The nanobody covered a mixed surface on an Rdx family protein from Chloroflexota: a stretch of strand with nonpolar side chains, the neighboring helices and a charged loop. All structures and binding changes described here came from a computational model, and none was observed in an experiment.

Target sequence: MTDIPLQAQKHTVSIEYCVPCDYSQQALAVSEALVRDYQHLIDRLEFVMGSKGTFDVTVDDTVIFSKAEQKRFPEDGEVLELFEKAMGRQVEKYPRD

Starting nanobody: QVQLVESGGGLVQAGGSLRLSCAASGFTDDDLHMYWYRQAPGKEREWVAAIYSSGGSTRYADSVKGRFTISRDNAKNTVYLQMNSLKPEDTAVYYCNVIDIERGRGMKSYWGQGTQVTVSA

Numbering runs sequentially along each chain, without an antibody scheme. At the start, CDR1 and CDR2 faced the target helix carrying Glu78, Glu81 and Lys85, framework residues met target Arg72 and Glu75, and CDR3 lay along the target strand from Thr62 to Ser66. Each variant was built on and compared with the reference, the best design up to that point.

The first variant combined S54R and R103L, and predicted affinity increased. In CDR3, Arg103 had made no lasting contact, whereas leucine settled against target Val59, Thr62, Ala86 and Met87, a mostly nonpolar patch suited to an aliphatic side chain. Position 54 in CDR2 stayed off the target either way, so leucine was the likelier contributor, though it was not tested alone. This became the reference.

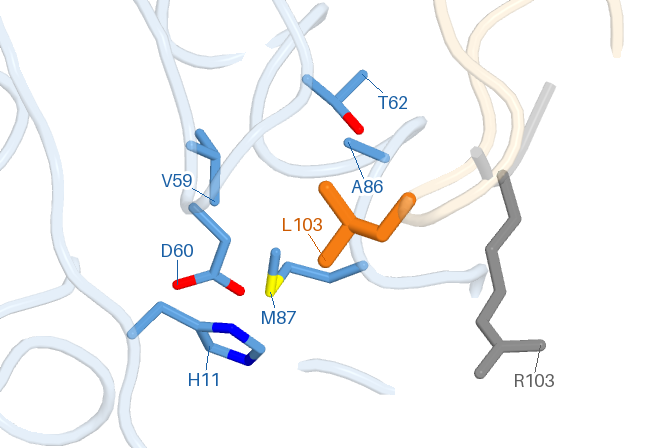
R103L near target Val59, Thr62, Ala86 and Met87, with the old binder overlaid on the new pose, the old side chain gray, the new one orange and target residues blue. Only one of the repeated predictions is pictured each time, with dashes for its possible hydrogen bonds; some don't hold up in repeat predictions, and the text doesn't count them.

D31N with Y52I ranked worse and was dropped. In CDR1, Asp31 had touched target Arg89 and hydrogen-bonded to Lys85 through its backbone; neutral asparagine only grazed Lys85. In CDR2, Tyr52 had spanned target Glu78 and Glu81, but isoleucine reached only Glu81. Losing the charge, the broad ring or both could have been responsible.

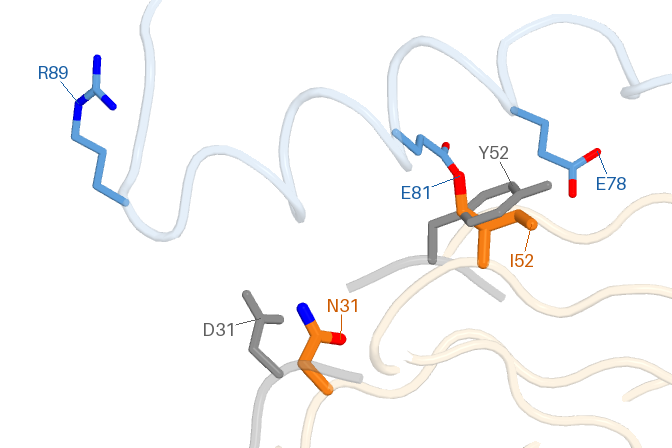
Y52I and D31N with target Glu78, Glu81 and Arg89.

D29G plus L103Y was predicted to be severely damaging, and the reference stood. The model could not place this binder reliably, leaving no new contacts to read. Glycine could not keep the salt bridge from CDR1 Asp29 to target Lys85, and tyrosine may have been too bulky for the patch Leu103 had occupied.

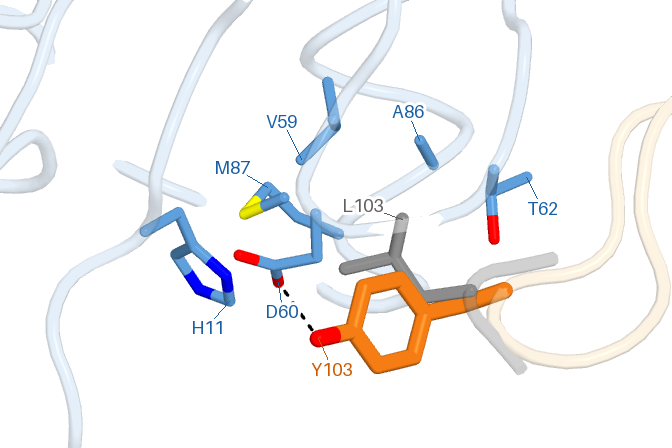
L103Y with target Val59, Thr62, Ala86 and Met87.

I101V, on its own, was computed to be favorable. This CDR3 residue kept target Ile64 and Ala86 as neighbors and exchanged Leu82 for Lys85, while binder Leu103 gained a backbone hydrogen bond with target Ala86. Removing one carbon probably let the loop sit closer while staying hydrophobic. Valine was carried forward.

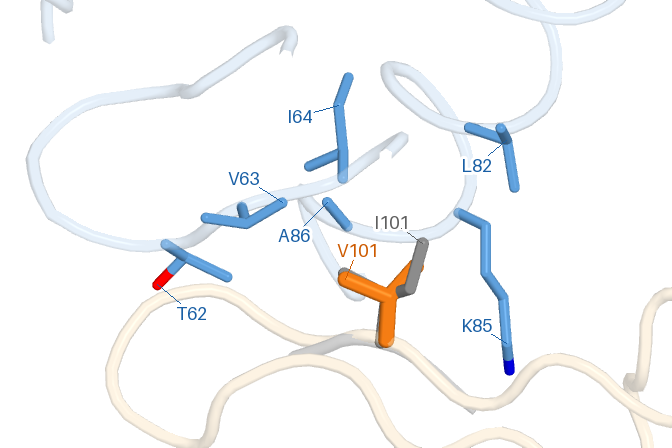
I101V among target Ile64, Leu82, Lys85 and Ala86.

With Y35I and L103K, predicted affinity decreased sharply. Tyr35 in CDR1 had both touched and hydrogen-bonded to target Glu78, whereas isoleucine, shorter and lacking a hydroxyl, hardly reached the surface. Lys103 gave up leucine's packing and its backbone bond to target Ala86, merely brushing Thr62, as might be expected of a charge at a nonpolar patch. Neither mutation was kept.

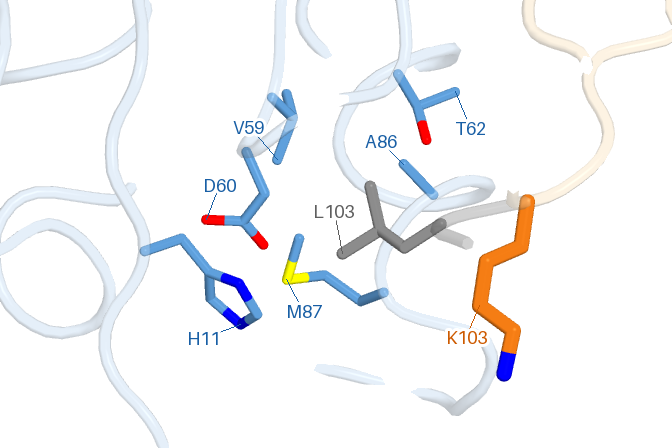
L103K with target Val59, Thr62, Ala86 and Met87.

I99H together with V101I ranked far worse and was discarded. In CDR3, histidine added hydrogen bonds to target Gln70 and the Ile64 backbone, where Ile99 had made only glancing contacts. But restoring Ile101 undid the previous gain: its contacts with target Lys85 and Ala86 disappeared, as did the backbone bond from binder Leu103. The new polar contacts apparently did not compensate.

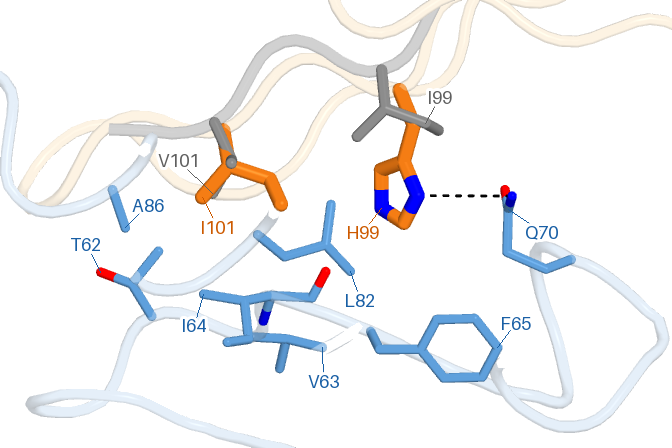
V101I and I99H near target Ile64, Gln70, Leu82 and Ala86.

The variant carrying Y52N and V101W was much less likely to bind, by the model, and was set aside. No trustworthy pose emerged. Tryptophan plausibly overfilled valine's space among target Ile64, Lys85 and Ala86, while asparagine removed the ring that had rested on target Glu78 and Glu81.

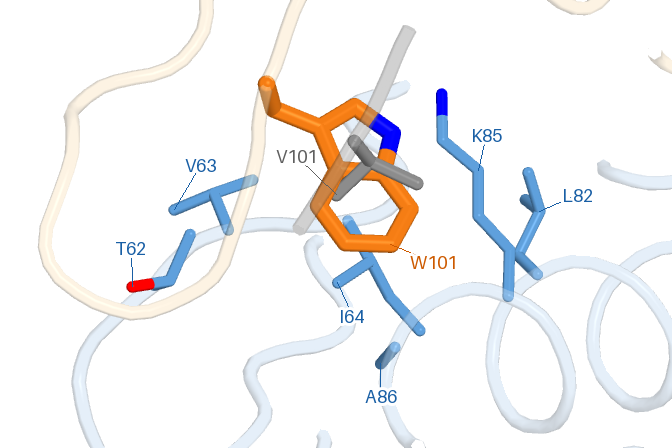
V101W among target Ile64, Leu82, Lys85 and Ala86.

Y35A and G104S were computed to be strongly unfavorable, leaving the reference unchanged. Again the placement was uncertain. Alanine could not supply Tyr35's hydrogen bond to target Glu78. Gly104 in CDR3 had bonded to target Thr62 through its backbone, possibly in a conformation that serine adopts less readily.

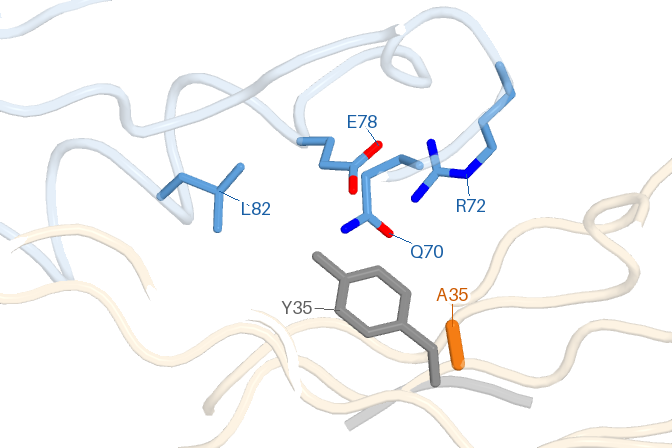
Y35A with target Gln70, Arg72, Glu78 and Leu82.

Pairing H33F with I99V was predicted to be advantageous. In CDR1, phenylalanine gave up histidine's hydrogen bond to the target Glu81 backbone but lay against Leu82 as well as Glu81 and Lys85. A nonpolar ring may suit this floor of leucine and side-chain methylenes. Val99, like the isoleucine before it, made little contact. Although binder Val101 and Leu103 lost their packing and backbone bond, respectively, with target Ala86, the pair entered the reference.

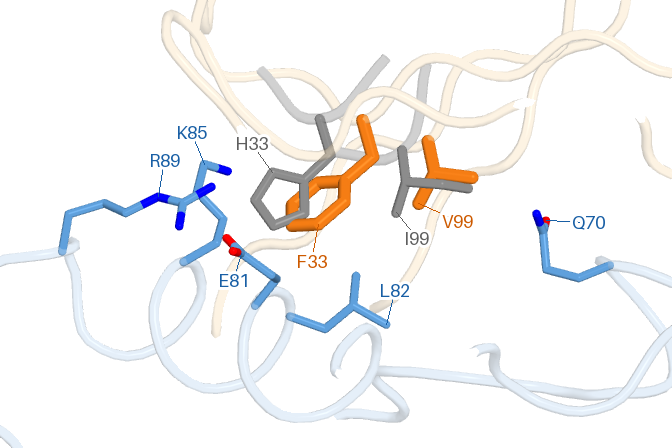
H33F and I99V with target Gln70, Glu81, Leu82 and Lys85.

D29N alone lowered predicted affinity and was rejected. The salt bridge to target Lys85 dwindled to a faint contact, and binder Asp31 also lost the salt bridge it had by then formed with target Arg89. Since asparagine is about the size of aspartate, the negative charge was probably what mattered.

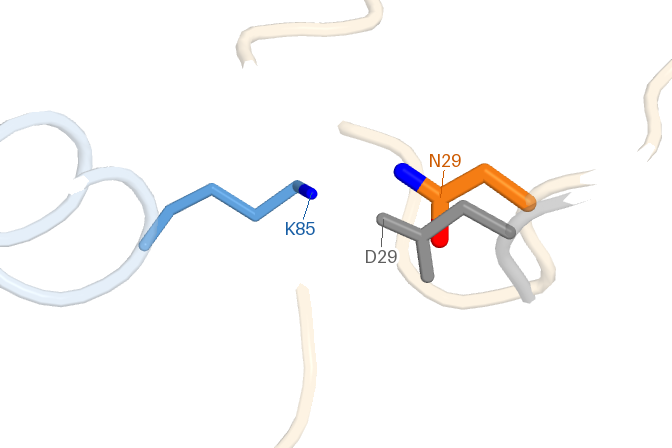
D29N beside target Lys85.

G106V and S109V, both in CDR3, ranked much worse and were not retained. Val109 touched target Glu69 but could not reproduce serine's hydrogen bond to Gln70. Val106 lost glycine's light contact with the target strand, and binder Met107 lost its backbone bond to target Val63. Binder Asp100 also lost a salt bridge to target Lys85, suggesting a disturbance across the loop.

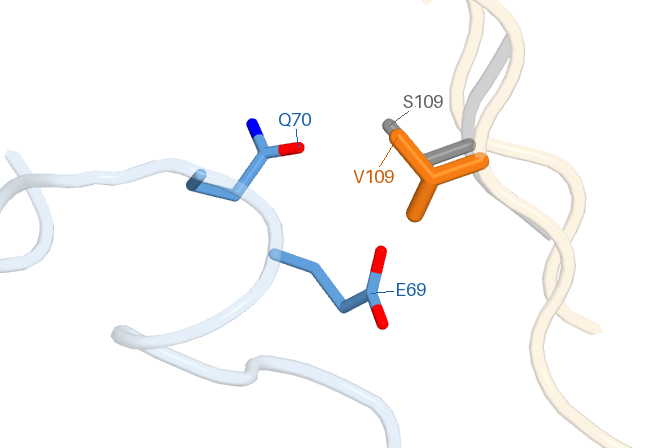
S109V with target Glu69 and Gln70.

Predicted affinity rose with Y52F and E102D, which formed the next reference. Phe52 still covered target Glu78 and Glu81, so the hydroxyl seemed dispensable, although a backbone bond to target Arg89 was lost. Position 102 in CDR3 remained peripheral. Elsewhere, binder Tyr35 gained contact with target Arg72 and binder Arg59 with target Glu75, while binder Leu103 took over Gly104's backbone bond to target Thr62. These small adjustments did not reveal which mutation helped.

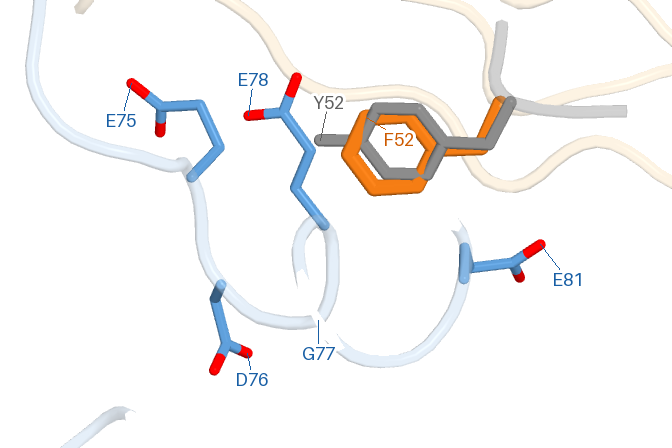
Y52F near target Glu75, Glu78 and Glu81.

N97F with V101A was predicted to be highly damaging and was dropped. In CDR3, Phe97 traded asparagine's hydrogen bond to target Gln70 for contact with Arg72 and Glu75. Ala101 kept a backbone bond to target Lys85 but lost valine's packing against Ile64, Leu82 and Lys85, suggesting it was too small. The whole binder shifted, breaking the salt bridge between its Asp29 and target Lys85.

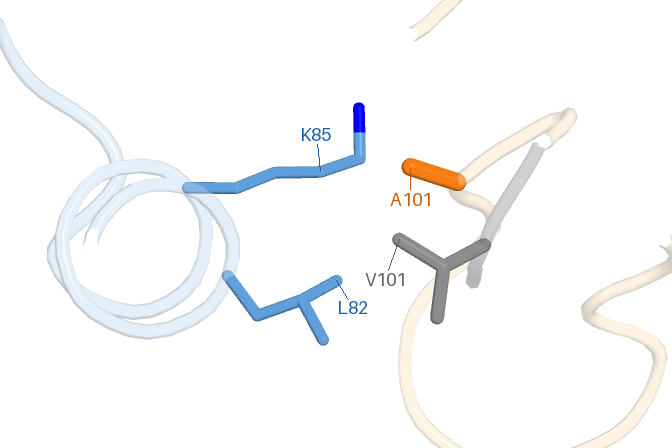
V101A near target Leu82 and Lys85, with the old binder overlaid on the new pose.

F52Y and K108T made binding far less likely, by the model, so the reference held. Tyr52 regained its backbone bond to target Arg89, but binder Tyr35 and Arg59 lost their recently acquired contacts with target Arg72 and Glu75. Position 108 in CDR3 had no persistent contact before or after. Such modest differences did not account for the size of the drop.

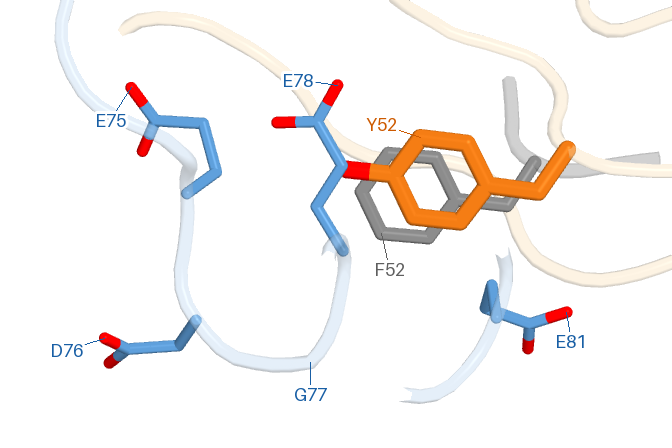
F52Y near target Glu75, Glu78 and Glu81.

G106A plus M107S ranked far below the reference and was discarded. The model found no dependable pose. Met107 had paired its backbone with target Val63 and stretched across Ile64, Phe65, Glu69 and Gln70, an area serine is too short to cover. Alanine at 106 may also have restricted the loop.

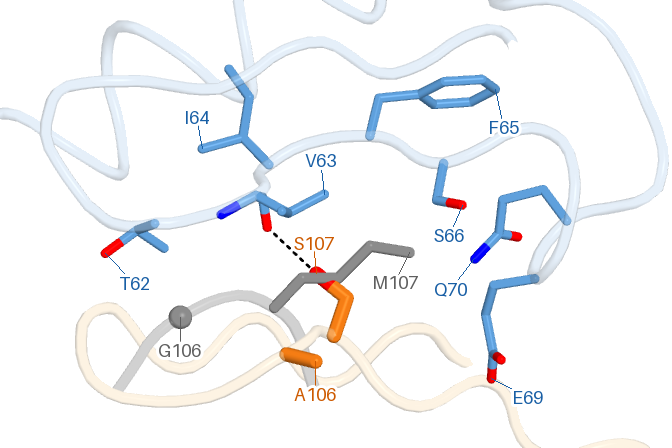
M107S and G106A with target Val63, Ile64, Phe65, Glu69 and Gln70.

M107R was predicted to be tolerated, with essentially no change, and methionine stayed. Arginine replaced methionine's broad packing and backbone pairing with a contact on target Val63 and hydrogen bonds to Gln70 and the Ile64 backbone. Binder Ser109, meanwhile, lost its bonds to target Glu69 and Gln70. Gains and losses apparently balanced, suggesting that a long side chain could serve here in either of two ways.

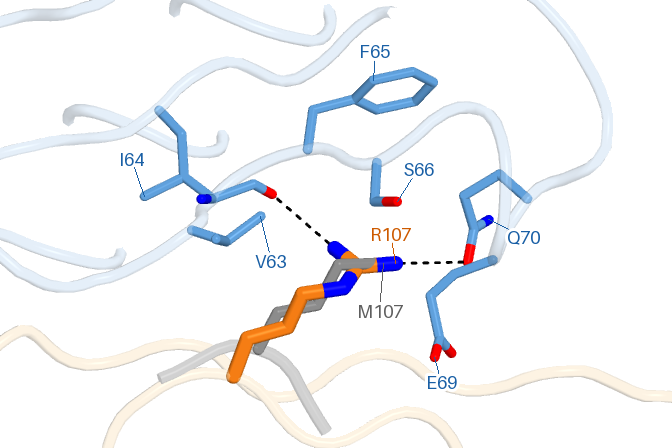
M107R with target Val63, Ile64, Phe65, Glu69 and Gln70.

K108T by itself was computed to be unfavorable and was not adopted. Neither residue engaged the target steadily, so contacts offered no explanation. The drop was smaller than when F52Y accompanied it, implying that both mutations had contributed there and that phenylalanine was preferable at 52.

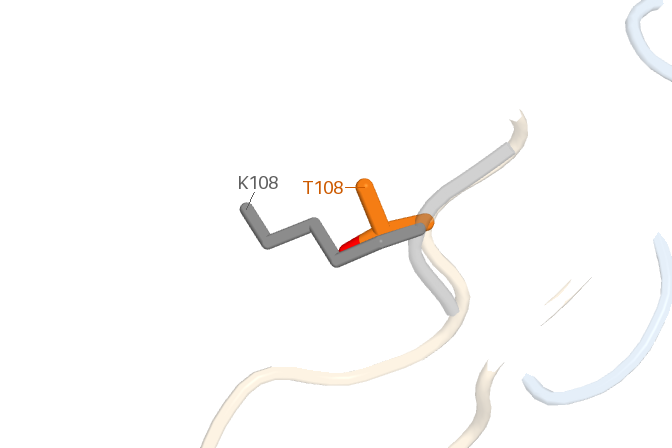
K108T, with no target residue close enough to be drawn.

The best design carried H33F, Y52F, S54R, I99V, I101V, E102D and R103L. It ranked far better than the start, with a confidently predicted interface.

Its sequence: QVQLVESGGGLVQAGGSLRLSCAASGFTDDDLFMYWYRQAPGKEREWVAAIFSRGGSTRYADSVKGRFTISRDNAKNTVYLQMNSLKPEDTAVYYCNVVDVDLGRGMKSYWGQGTQVTVSA

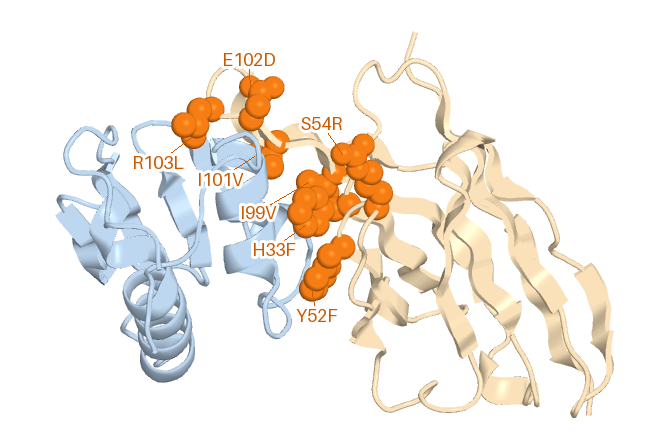
The final complex, with the target pale blue, the binder pale orange and side chains that differ from the start shown as orange spheres.

Overall, the predictions favored closely fitted hydrophobic residues in CDR3: valine at 101 against target Ile64, Leu82 and Lys85, and leucine at 103 on target Val59, Thr62, Ala86 and Met87. They favored a long side chain at 107 along the target strand, and aromatic rings at 33, 35 and 52 over the helix bearing target Glu78 and Glu81, with Tyr35 supplying a hydrogen bond. Around this core, the best design used Asp29, Asp31 and Asp100 to meet target Lys85 and Arg89, and Tyr37, Asn97 and Ser109 to hydrogen-bond with target Gln70.

By the model, the clearest things to avoid were neutralizing Asp29, enlarging Val101 and replacing Lys108 with threonine. With less certainty, because the mutations came in pairs, the predictions also argued against alanine at 101, charge or an aromatic ring at 103, losing the rings at 35 and 52, shortening 107, nonpolar residues at 97 and 109, and replacing the glycines at 104 and 106.